Client: The target is the arginine repressor from Acidobacteriota, possibly one domain of it, and the binder is a nanobody. Here are the two starting sequences.
Target: MNLDEAILSHLSRRPITEQADLLALLKTEGYDLTLSTLSRHFKKLNVRKEDGRYQRMRPAAVPTHPFTLQKVPPILIVVKTTPGFAQPMALALDQAALPSLAGTIAGDDTIFLAPREAALLDRLEQEVRGRLAMGL
Starting binder: EVQLQASGGGLVQPGGSLRLSCAASGILVSSAPMSWYRQAPGKQREVVATILISGGPYYQDSVEGRFTISRDMAKNTVYLQMNSLKPEDTAVYFCNALGVGPDVDEYWGQGTQVTVSS

The two are predicted to dock like this:
């Protein structure tokens, strides 16, 4: 079981209110890490302390909102969706770690996405379409 | 400076009981996860029981139902109540605290010998 799976497993099985408690549980399972390393994994996994306990905060589900996608060569993809849902959709796309994605900007109903380089525009389109079709 | 002083070991017959104590200074037992480890001759040190800051205990499978970890905040002490002792429980028992800081600091007490023999 990798470290991220172990973290999420403990968080799902019981309320964890202190990072040190989770670290103690991980160390009893043979993981050797620091609190700073654990904190970095929390950021990666979108884990925050909410209602007095650490839990994974899920970005809003994308597949329940219709969208259109248009490439604007050489370096832009425009996604339009339901008003109010562009920002959570963009956050989910950023967190999906798409290989070709440099970043997003989101308004209320519109997301601008940039590939890491212009040659990746078509690949980024495929990654974004695939991710939105599967849900986030 | 954090210091952990383990005591309460001894020689006991199978089926007997012992209570180990870990008196802490320089750290509050309520503010750090506290654990008991044991090491039998020729074996690696293994966790026996852990009490979390939240108070929820964890036990190694071989001792669950027989051992109880607890703490007394007024005395700043962690206990391991060991019942129904078996020869397999023979080991040096160590108290451990997982300190708070930017990096995890482990603090260890000196061991206390527990011997279970018929």
How does the starting design sit?

Consultant: All three CDRs face a patch built mostly from target helices. Numbering runs sequentially along each chain. In CDR1, binder P33 rests on target A20 and A24. In CDR2, L52 packs against D21 and L25, Y58 also meets L25, and I53 lies on E18 and D21. The backbones of I53 and S54 both hydrogen-bond to D21. In CDR3, L98 nestles among L23, A24 and the chain of K27, while V104 meets L23 and D103 meets T34. Framework V47 touches T28. All of this, and every outcome we discuss, comes from computation; nothing has been checked at the bench.

Client: First candidate: L to Y at position 52, G to T at position 56, E to F at position 106. L52 packs on D21 and L25; G56 only grazes R14, and E106 only grazes K27. Does this cost us anything in predicted binding?

Consultant: Yes, a large loss is predicted, so the parent stays. The model can't settle on a reliable pose, so there are no new contacts to read. Y52 may be too bulky for leucine's place, but the three swaps can't be separated.

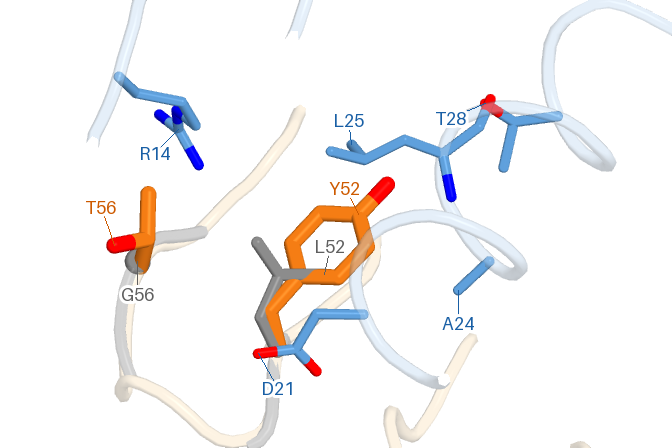
L52Y and G56T laid onto the earlier pose, near target R14, D21, A24, L25 and T28; old side chains are gray, new ones orange and target residues blue. Only one of the repeated predictions is pictured each time, with dashes for its possible hydrogen bonds; only those that persist from model to model count as bonds in the text.

Client: Next, S to Y at 54, L to F at 98, and E to Y at 106. S54 offers its backbone bond to D21, L98 sits among L23, A24 and K27, and E106 lies near K27. What happens to predicted binding?

Consultant: Decline, and a steep one by prediction. The parent is unchanged. Again the pose is too uncertain to show what the new residues touch. One plausible factor is that Y106 gives up a negative charge close to the positive K27.

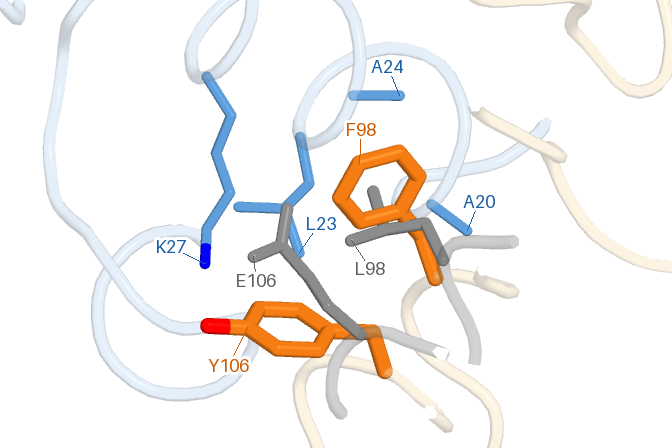
L98F and E106Y near target A20, L23, A24 and K27.

Client: Now P to N at 33, L to D at 52, and Y to W at 58. The old residues cover A20 and A24, D21 and L25, and L25 again. Is this one worth synthesizing, going by predicted binding?

Consultant: No, it probably binds much worse, and the parent carries on. No dependable pose emerges. D52 puts a negative charge where leucine met L25 and the acidic D21, which likely hurts, though N33 and W58 may contribute.

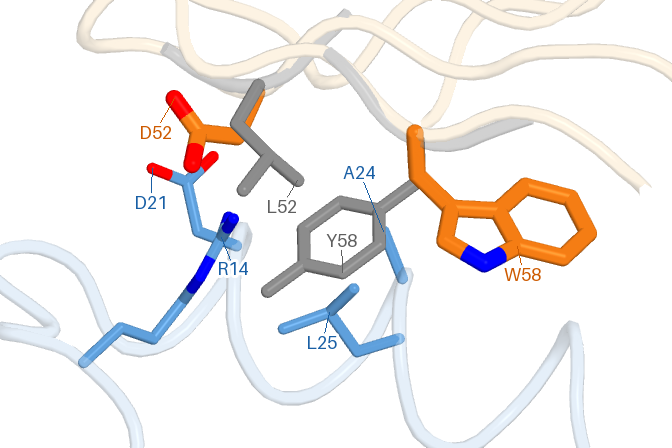
Y58W and L52D laid onto the earlier pose, near target R14, D21, A24 and L25.

Client: P to Y at 33, G to L at 101, and P to Y at 102. P33 covers A20 and A24, G101 just reaches L35, and P102 has no steady contact. Is the binder expected to bind better or worse?

Consultant: Much worse, apparently, so the parent remains. The modelled placement isn't trustworthy enough to list contacts. Y33 is far larger than proline and may crowd the small alanines, but that is only an inference from a triple swap.

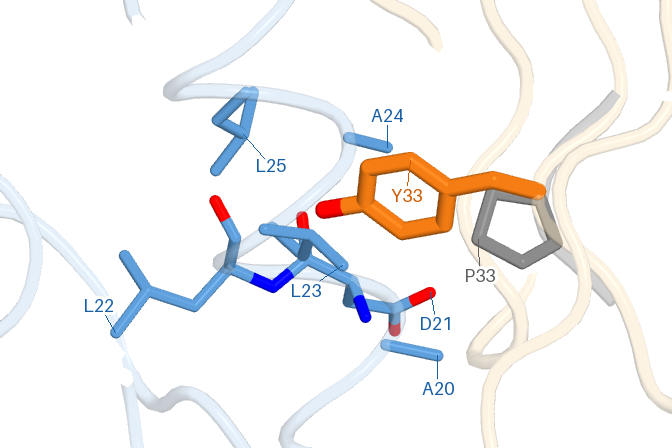
P33Y laid onto the earlier pose, near target A20, D21, L22, L23, A24 and L25.

Client: A pair next: G to Y at 56 and L to T at 98. G56 grazes R14, and L98 fills the space by L23, A24 and K27. Does it cost us predicted binding?

Consultant: Yes, binding is predicted to weaken plainly, and the parent holds its place. The new contacts can't be read with confidence. T98 is smaller and more polar than leucine, so it probably covers L23 and A24 less well; Y56 could also be at fault.

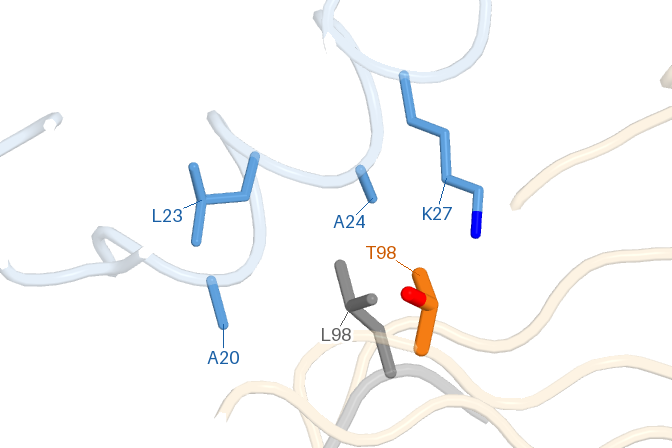
L98T near target A20, L23, A24 and K27.

Client: S to Q at 54 and D to T at 103. S54 bonds to D21 through its backbone, and D103 packs on T34. A verdict on the effect?

Consultant: None, or close to it, in the predictions; the parent is kept. Q54 still makes the backbone bond to D21. T103 loses T34, while T50 picks up T28. Since the bond at 54 comes from the backbone, it probably doesn't depend on serine's own side chain.

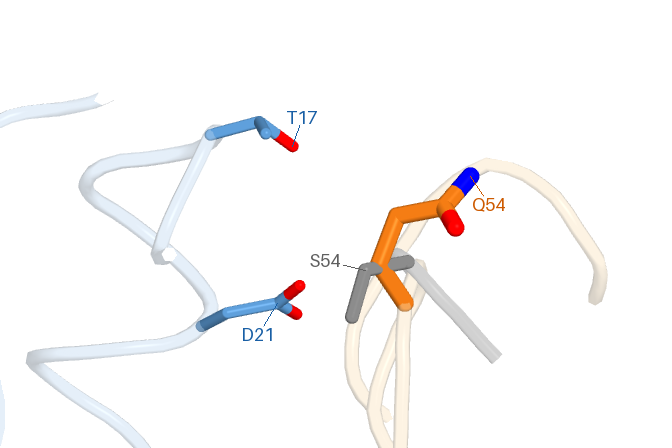
S54Q near target T17 and D21.

Client: L to K at 52, Y to N at 58, and P to N at 102. L52 touches D21 and L25, Y58 touches L25, and P102 touches nothing steadily. Is it worth making, judging by predicted binding?

Consultant: No, a large drop is expected, and the parent stays. The model gives no reliable view of the new interface. K52 and N58 both replace nonpolar or aromatic surface beside L25 with something more polar, a likely weakness.

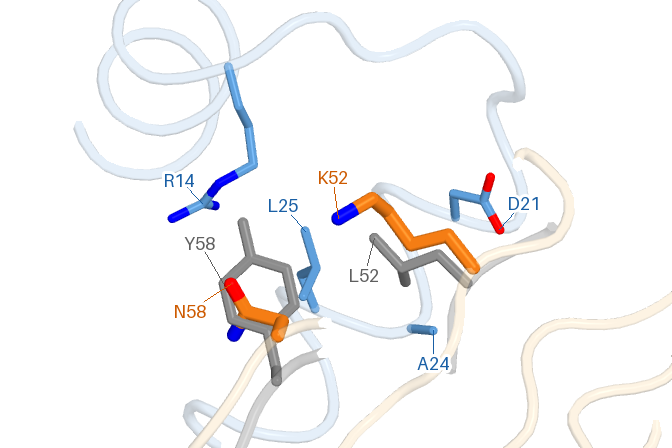
L52K and Y58N near target R14, D21, A24 and L25.

Client: Y to H at 58 and G to Y at 101. Y58 packs on L25, and G101 barely reaches L35. Better or worse?

Consultant: Better, by prediction, and this candidate becomes the parent. H58 keeps L25 and adds T28, while Y101 now packs on L35. Nearby, L52 gains R14, and V100 gains A20 and L35. The added aromatic surface against L35 may help, but the pair isn't separated here.

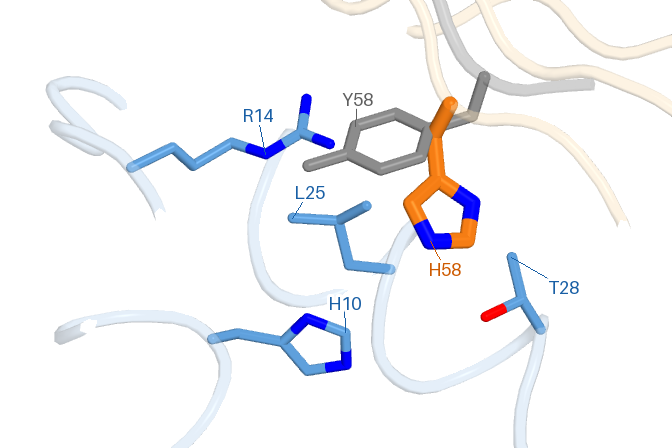
Y58H near target H10, R14, L25 and T28.

Client: From that new parent: H to Y at 58, G to R at 99, and Y to G at 101. H58 touches L25 and T28, G99 has no steady contact, and Y101 packs on L35. Does this cost us anything?

Consultant: No real cost; predicted binding is about level, and the parent stays. Y58 keeps L25 and T28, R99 touches nothing steadily, G101 only skims L35, and V104 loses T34. This is the starting design plus R99, so either R99 compensates in a way the contacts don't show, or the advantage of H58 with Y101 is less certain than it looked.

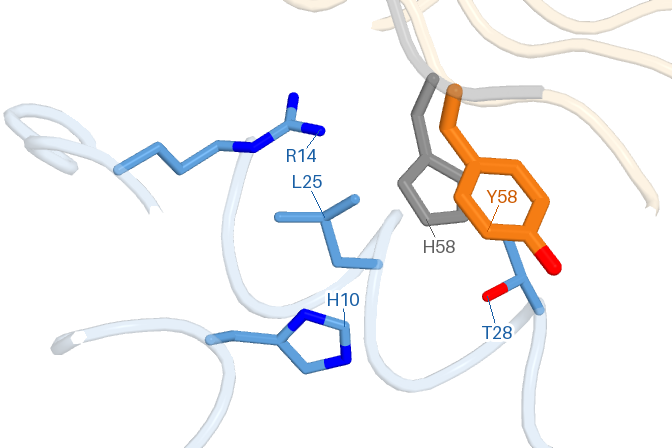
H58Y near target H10, R14, L25 and T28.

Client: G to S at 56, V to L at 100, and Y to E at 101. G56 skims R14, V100 packs on A20 and L35, and Y101 on L35. Describe the effect.

Consultant: Decline, plainly, in the model's view, so the parent is retained. None of the three new residues keeps a steady contact. L52 also loses R14, the backbone bond from P57 to R14 goes, and V104 leaves T34. A charged E101 is probably a poor partner for nonpolar L35.

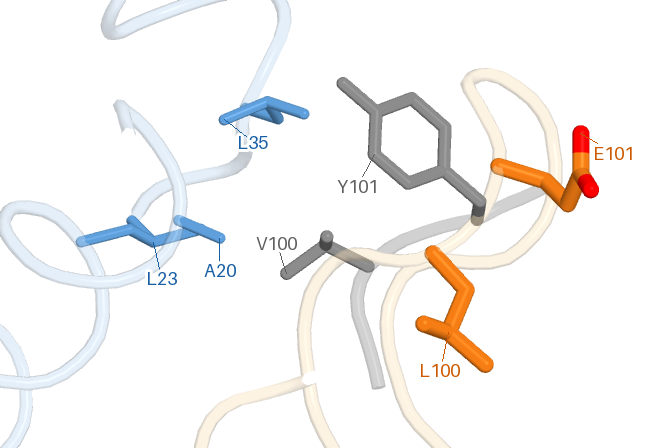
V100L and Y101E near target A20, L23 and L35.

Client: P to L at 33, H to F at 58, and L to Q at 98. P33 covers A20 and A24, H58 covers L25 and T28, and L98 covers L23 and A24. Is it worth synthesizing?

Consultant: No, it probably binds far worse, and the parent is untouched. The pose is too unsure to interpret. Q98 places a polar group where leucine met L23 and A24, a likely contributor, though not an isolated one.

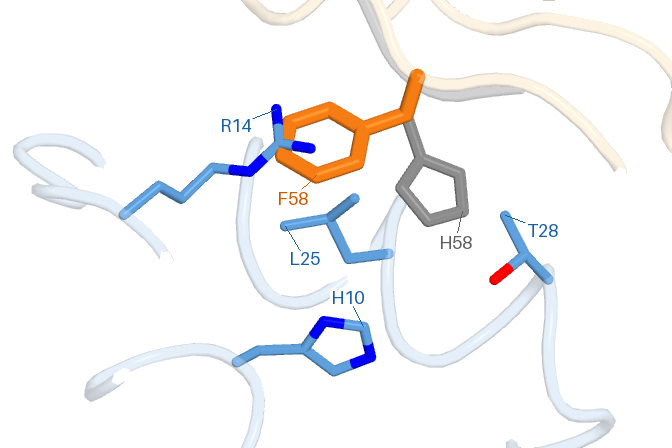
H58F laid onto the earlier pose, near target H10, R14, L25 and T28.

Client: L to A at 52, I to F at 53, and Y to V at 101. L52 packs on R14, D21 and L25; I53 packs on E18 and D21 and bonds to D21 through its backbone; Y101 packs on L35. Better or worse?

Consultant: Worse, and by a wide margin, according to the predictions. We keep the parent. No firm contacts can be given for the variant. A52 is much smaller than leucine and likely leaves the surface around L25 less covered, but F53 and V101 change at the same time.

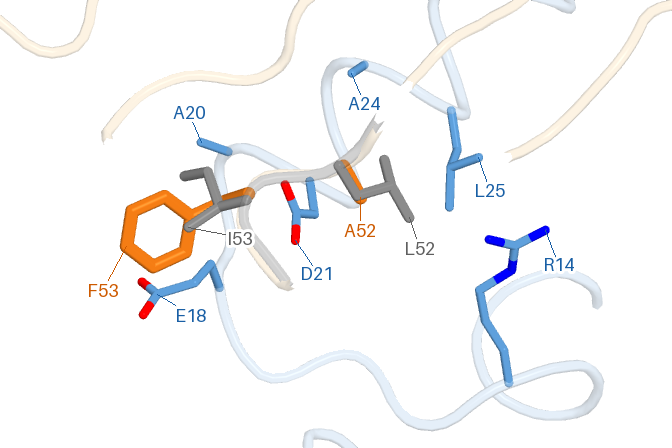
I53F and L52A laid onto the earlier pose, near target R14, E18, A20, D21, A24 and L25.

Client: P to T at 57 and P to D at 102. P57 bonds to R14 through its backbone, and P102 has no steady contact. Does that cost us predicted binding?

Consultant: No clear cost; it is predicted to bind about as well, and the parent stays. T57 loses the bond to R14, and D102 touches nothing steadily. L52 lets go of R14, V100 of A20 and Y101 of L35, while D105 gains T34. These contacts don't explain why the prediction holds level.

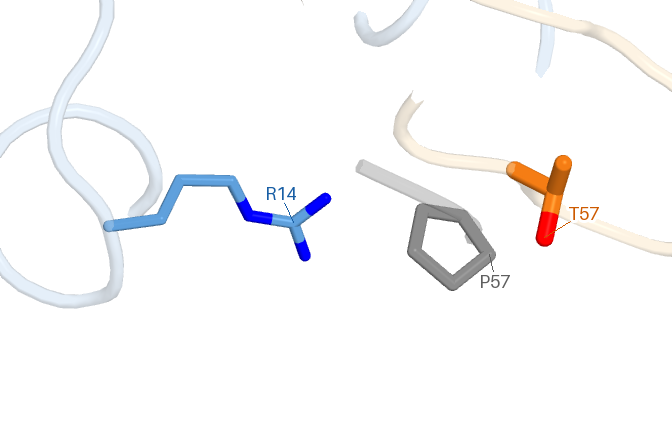
P57T near target R14.

Client: S to H at 54, P to E at 57, and H to Y at 58. S54 and P57 give backbone bonds to D21 and R14, and H58 packs on L25 and T28. One word?

Consultant: Decline, and a large one as modelled; the parent remains. Y58 gains a hydrogen bond to R14 and packs on R14 and L25. But H54 only brushes T17 and D21, E57 has no steady contact, L52 loses R14 and Y101 loses L35. E106 is also no longer close to the like-charged D32. Losing both backbone bonds probably outweighs the gains.

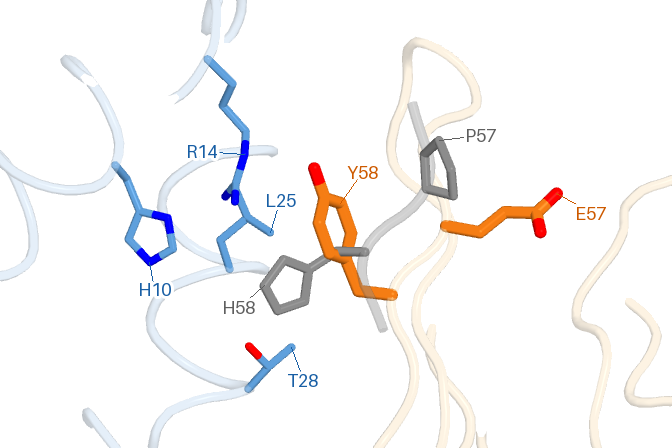
H58Y and P57E near target H10, R14, L25 and T28.

Client: L to A at 28 in CDR1, then G to L at 99 and D to E at 103 in CDR3. None of the old residues has a steady target contact. Is this one worth making, judging by predicted binding?

Consultant: Yes, likely worth it: binding is predicted to improve, and this becomes the parent. Yet A28, L99 and E103 don't touch the target steadily either. The contacts offer no explanation, and the three swaps can't be ranked.

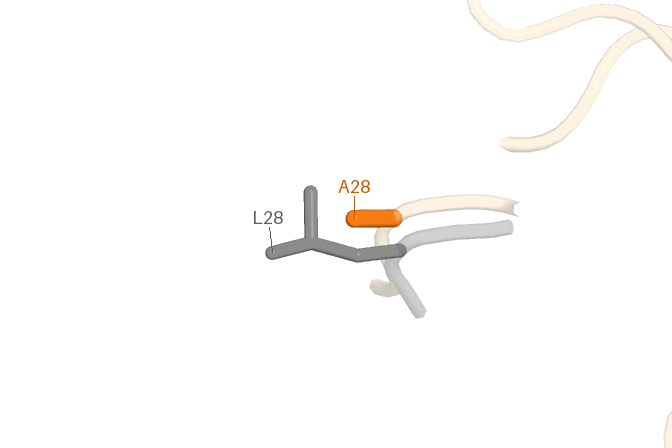
L28A, with no target residue close enough to be drawn.

Client: On that parent: P to T at 57, Y to I at 101, and P to D at 102. P57 bonds to R14 through its backbone; Y101 and P102 have no steady contact in this parent. Better or worse?

Consultant: Better, the model suggests, and it replaces the parent. T57 keeps the backbone bond to R14, I101 and D102 both lightly touch L35, and V104 now packs on L35. More nonpolar contact around L35 may be the reason. T57 with D102 merely held level earlier, which hints at I101, but the parent was different then.

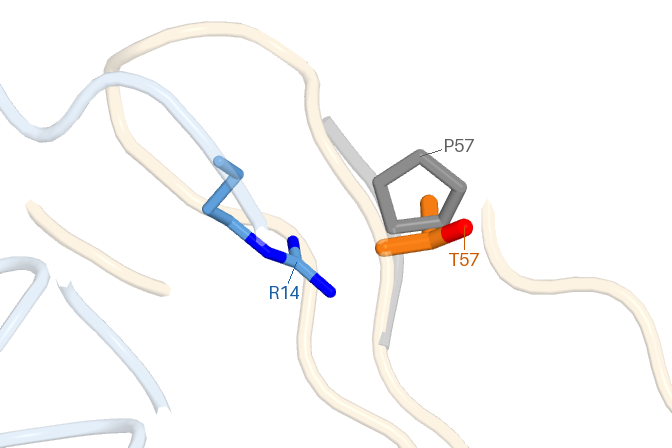
P57T near target R14.

Client: So which design do we end with?

Consultant: This last candidate is the best overall, with a large predicted gain over the starting design.
Final binder: EVQLQASGGGLVQPGGSLRLSCAASGIAVSSAPMSWYRQAPGKQREVVATILISGGTHYQDSVEGRFTISRDMAKNTVYLQMNSLKPEDTAVYFCNALLVIDEVDEYWGQGTQVTVSS

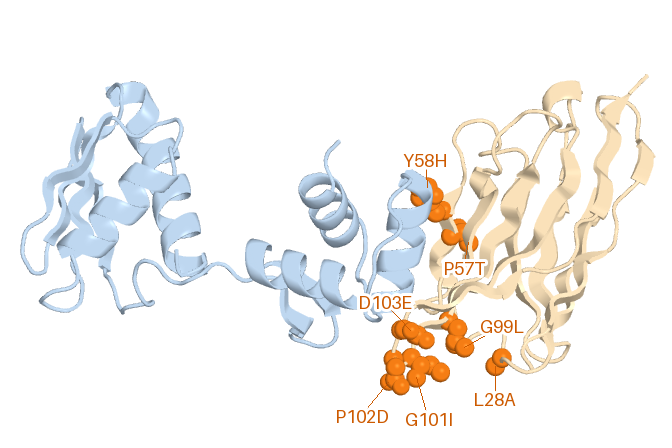
The whole final complex, target pale blue and binder pale orange, with the side chains that differ from the start as orange spheres.

Client: What does this target want from a binder?

Consultant: The predictions favor a nonpolar core. Keep P33 over A20 and A24, L52 over L25 and beside R14 and D21, and L98 among L23, A24 and K27. Every replacement tried at these positions came in a losing combination, whether larger, smaller, polar or charged, though never alone.

Keep I53 on E18 and D21; its one replacement, phenylalanine, also came in a losing group. At 54, the backbone bond to D21 seems to matter more than serine itself: glutamine kept it and held level. At 57, threonine can keep the backbone bond to R14.

Position 58 suits histidine, with tyrosine a possible alternative; tryptophan, asparagine and phenylalanine appeared only in losses. Around L35, V100 and V104 supply nonpolar contact. Isoleucine or tyrosine at 101 came with gains and glutamate with a loss, but leucine and valine also sat in losing groups, so being nonpolar isn't enough there.

Keep E106, which pairs with K27 in a salt bridge, even though it sits near the like-charged D32. Avoid changing G56, since no swap there came with a gain. The predicted gain from A28, L99 and E103 is worth keeping, but it doesn't yet teach a contact rule.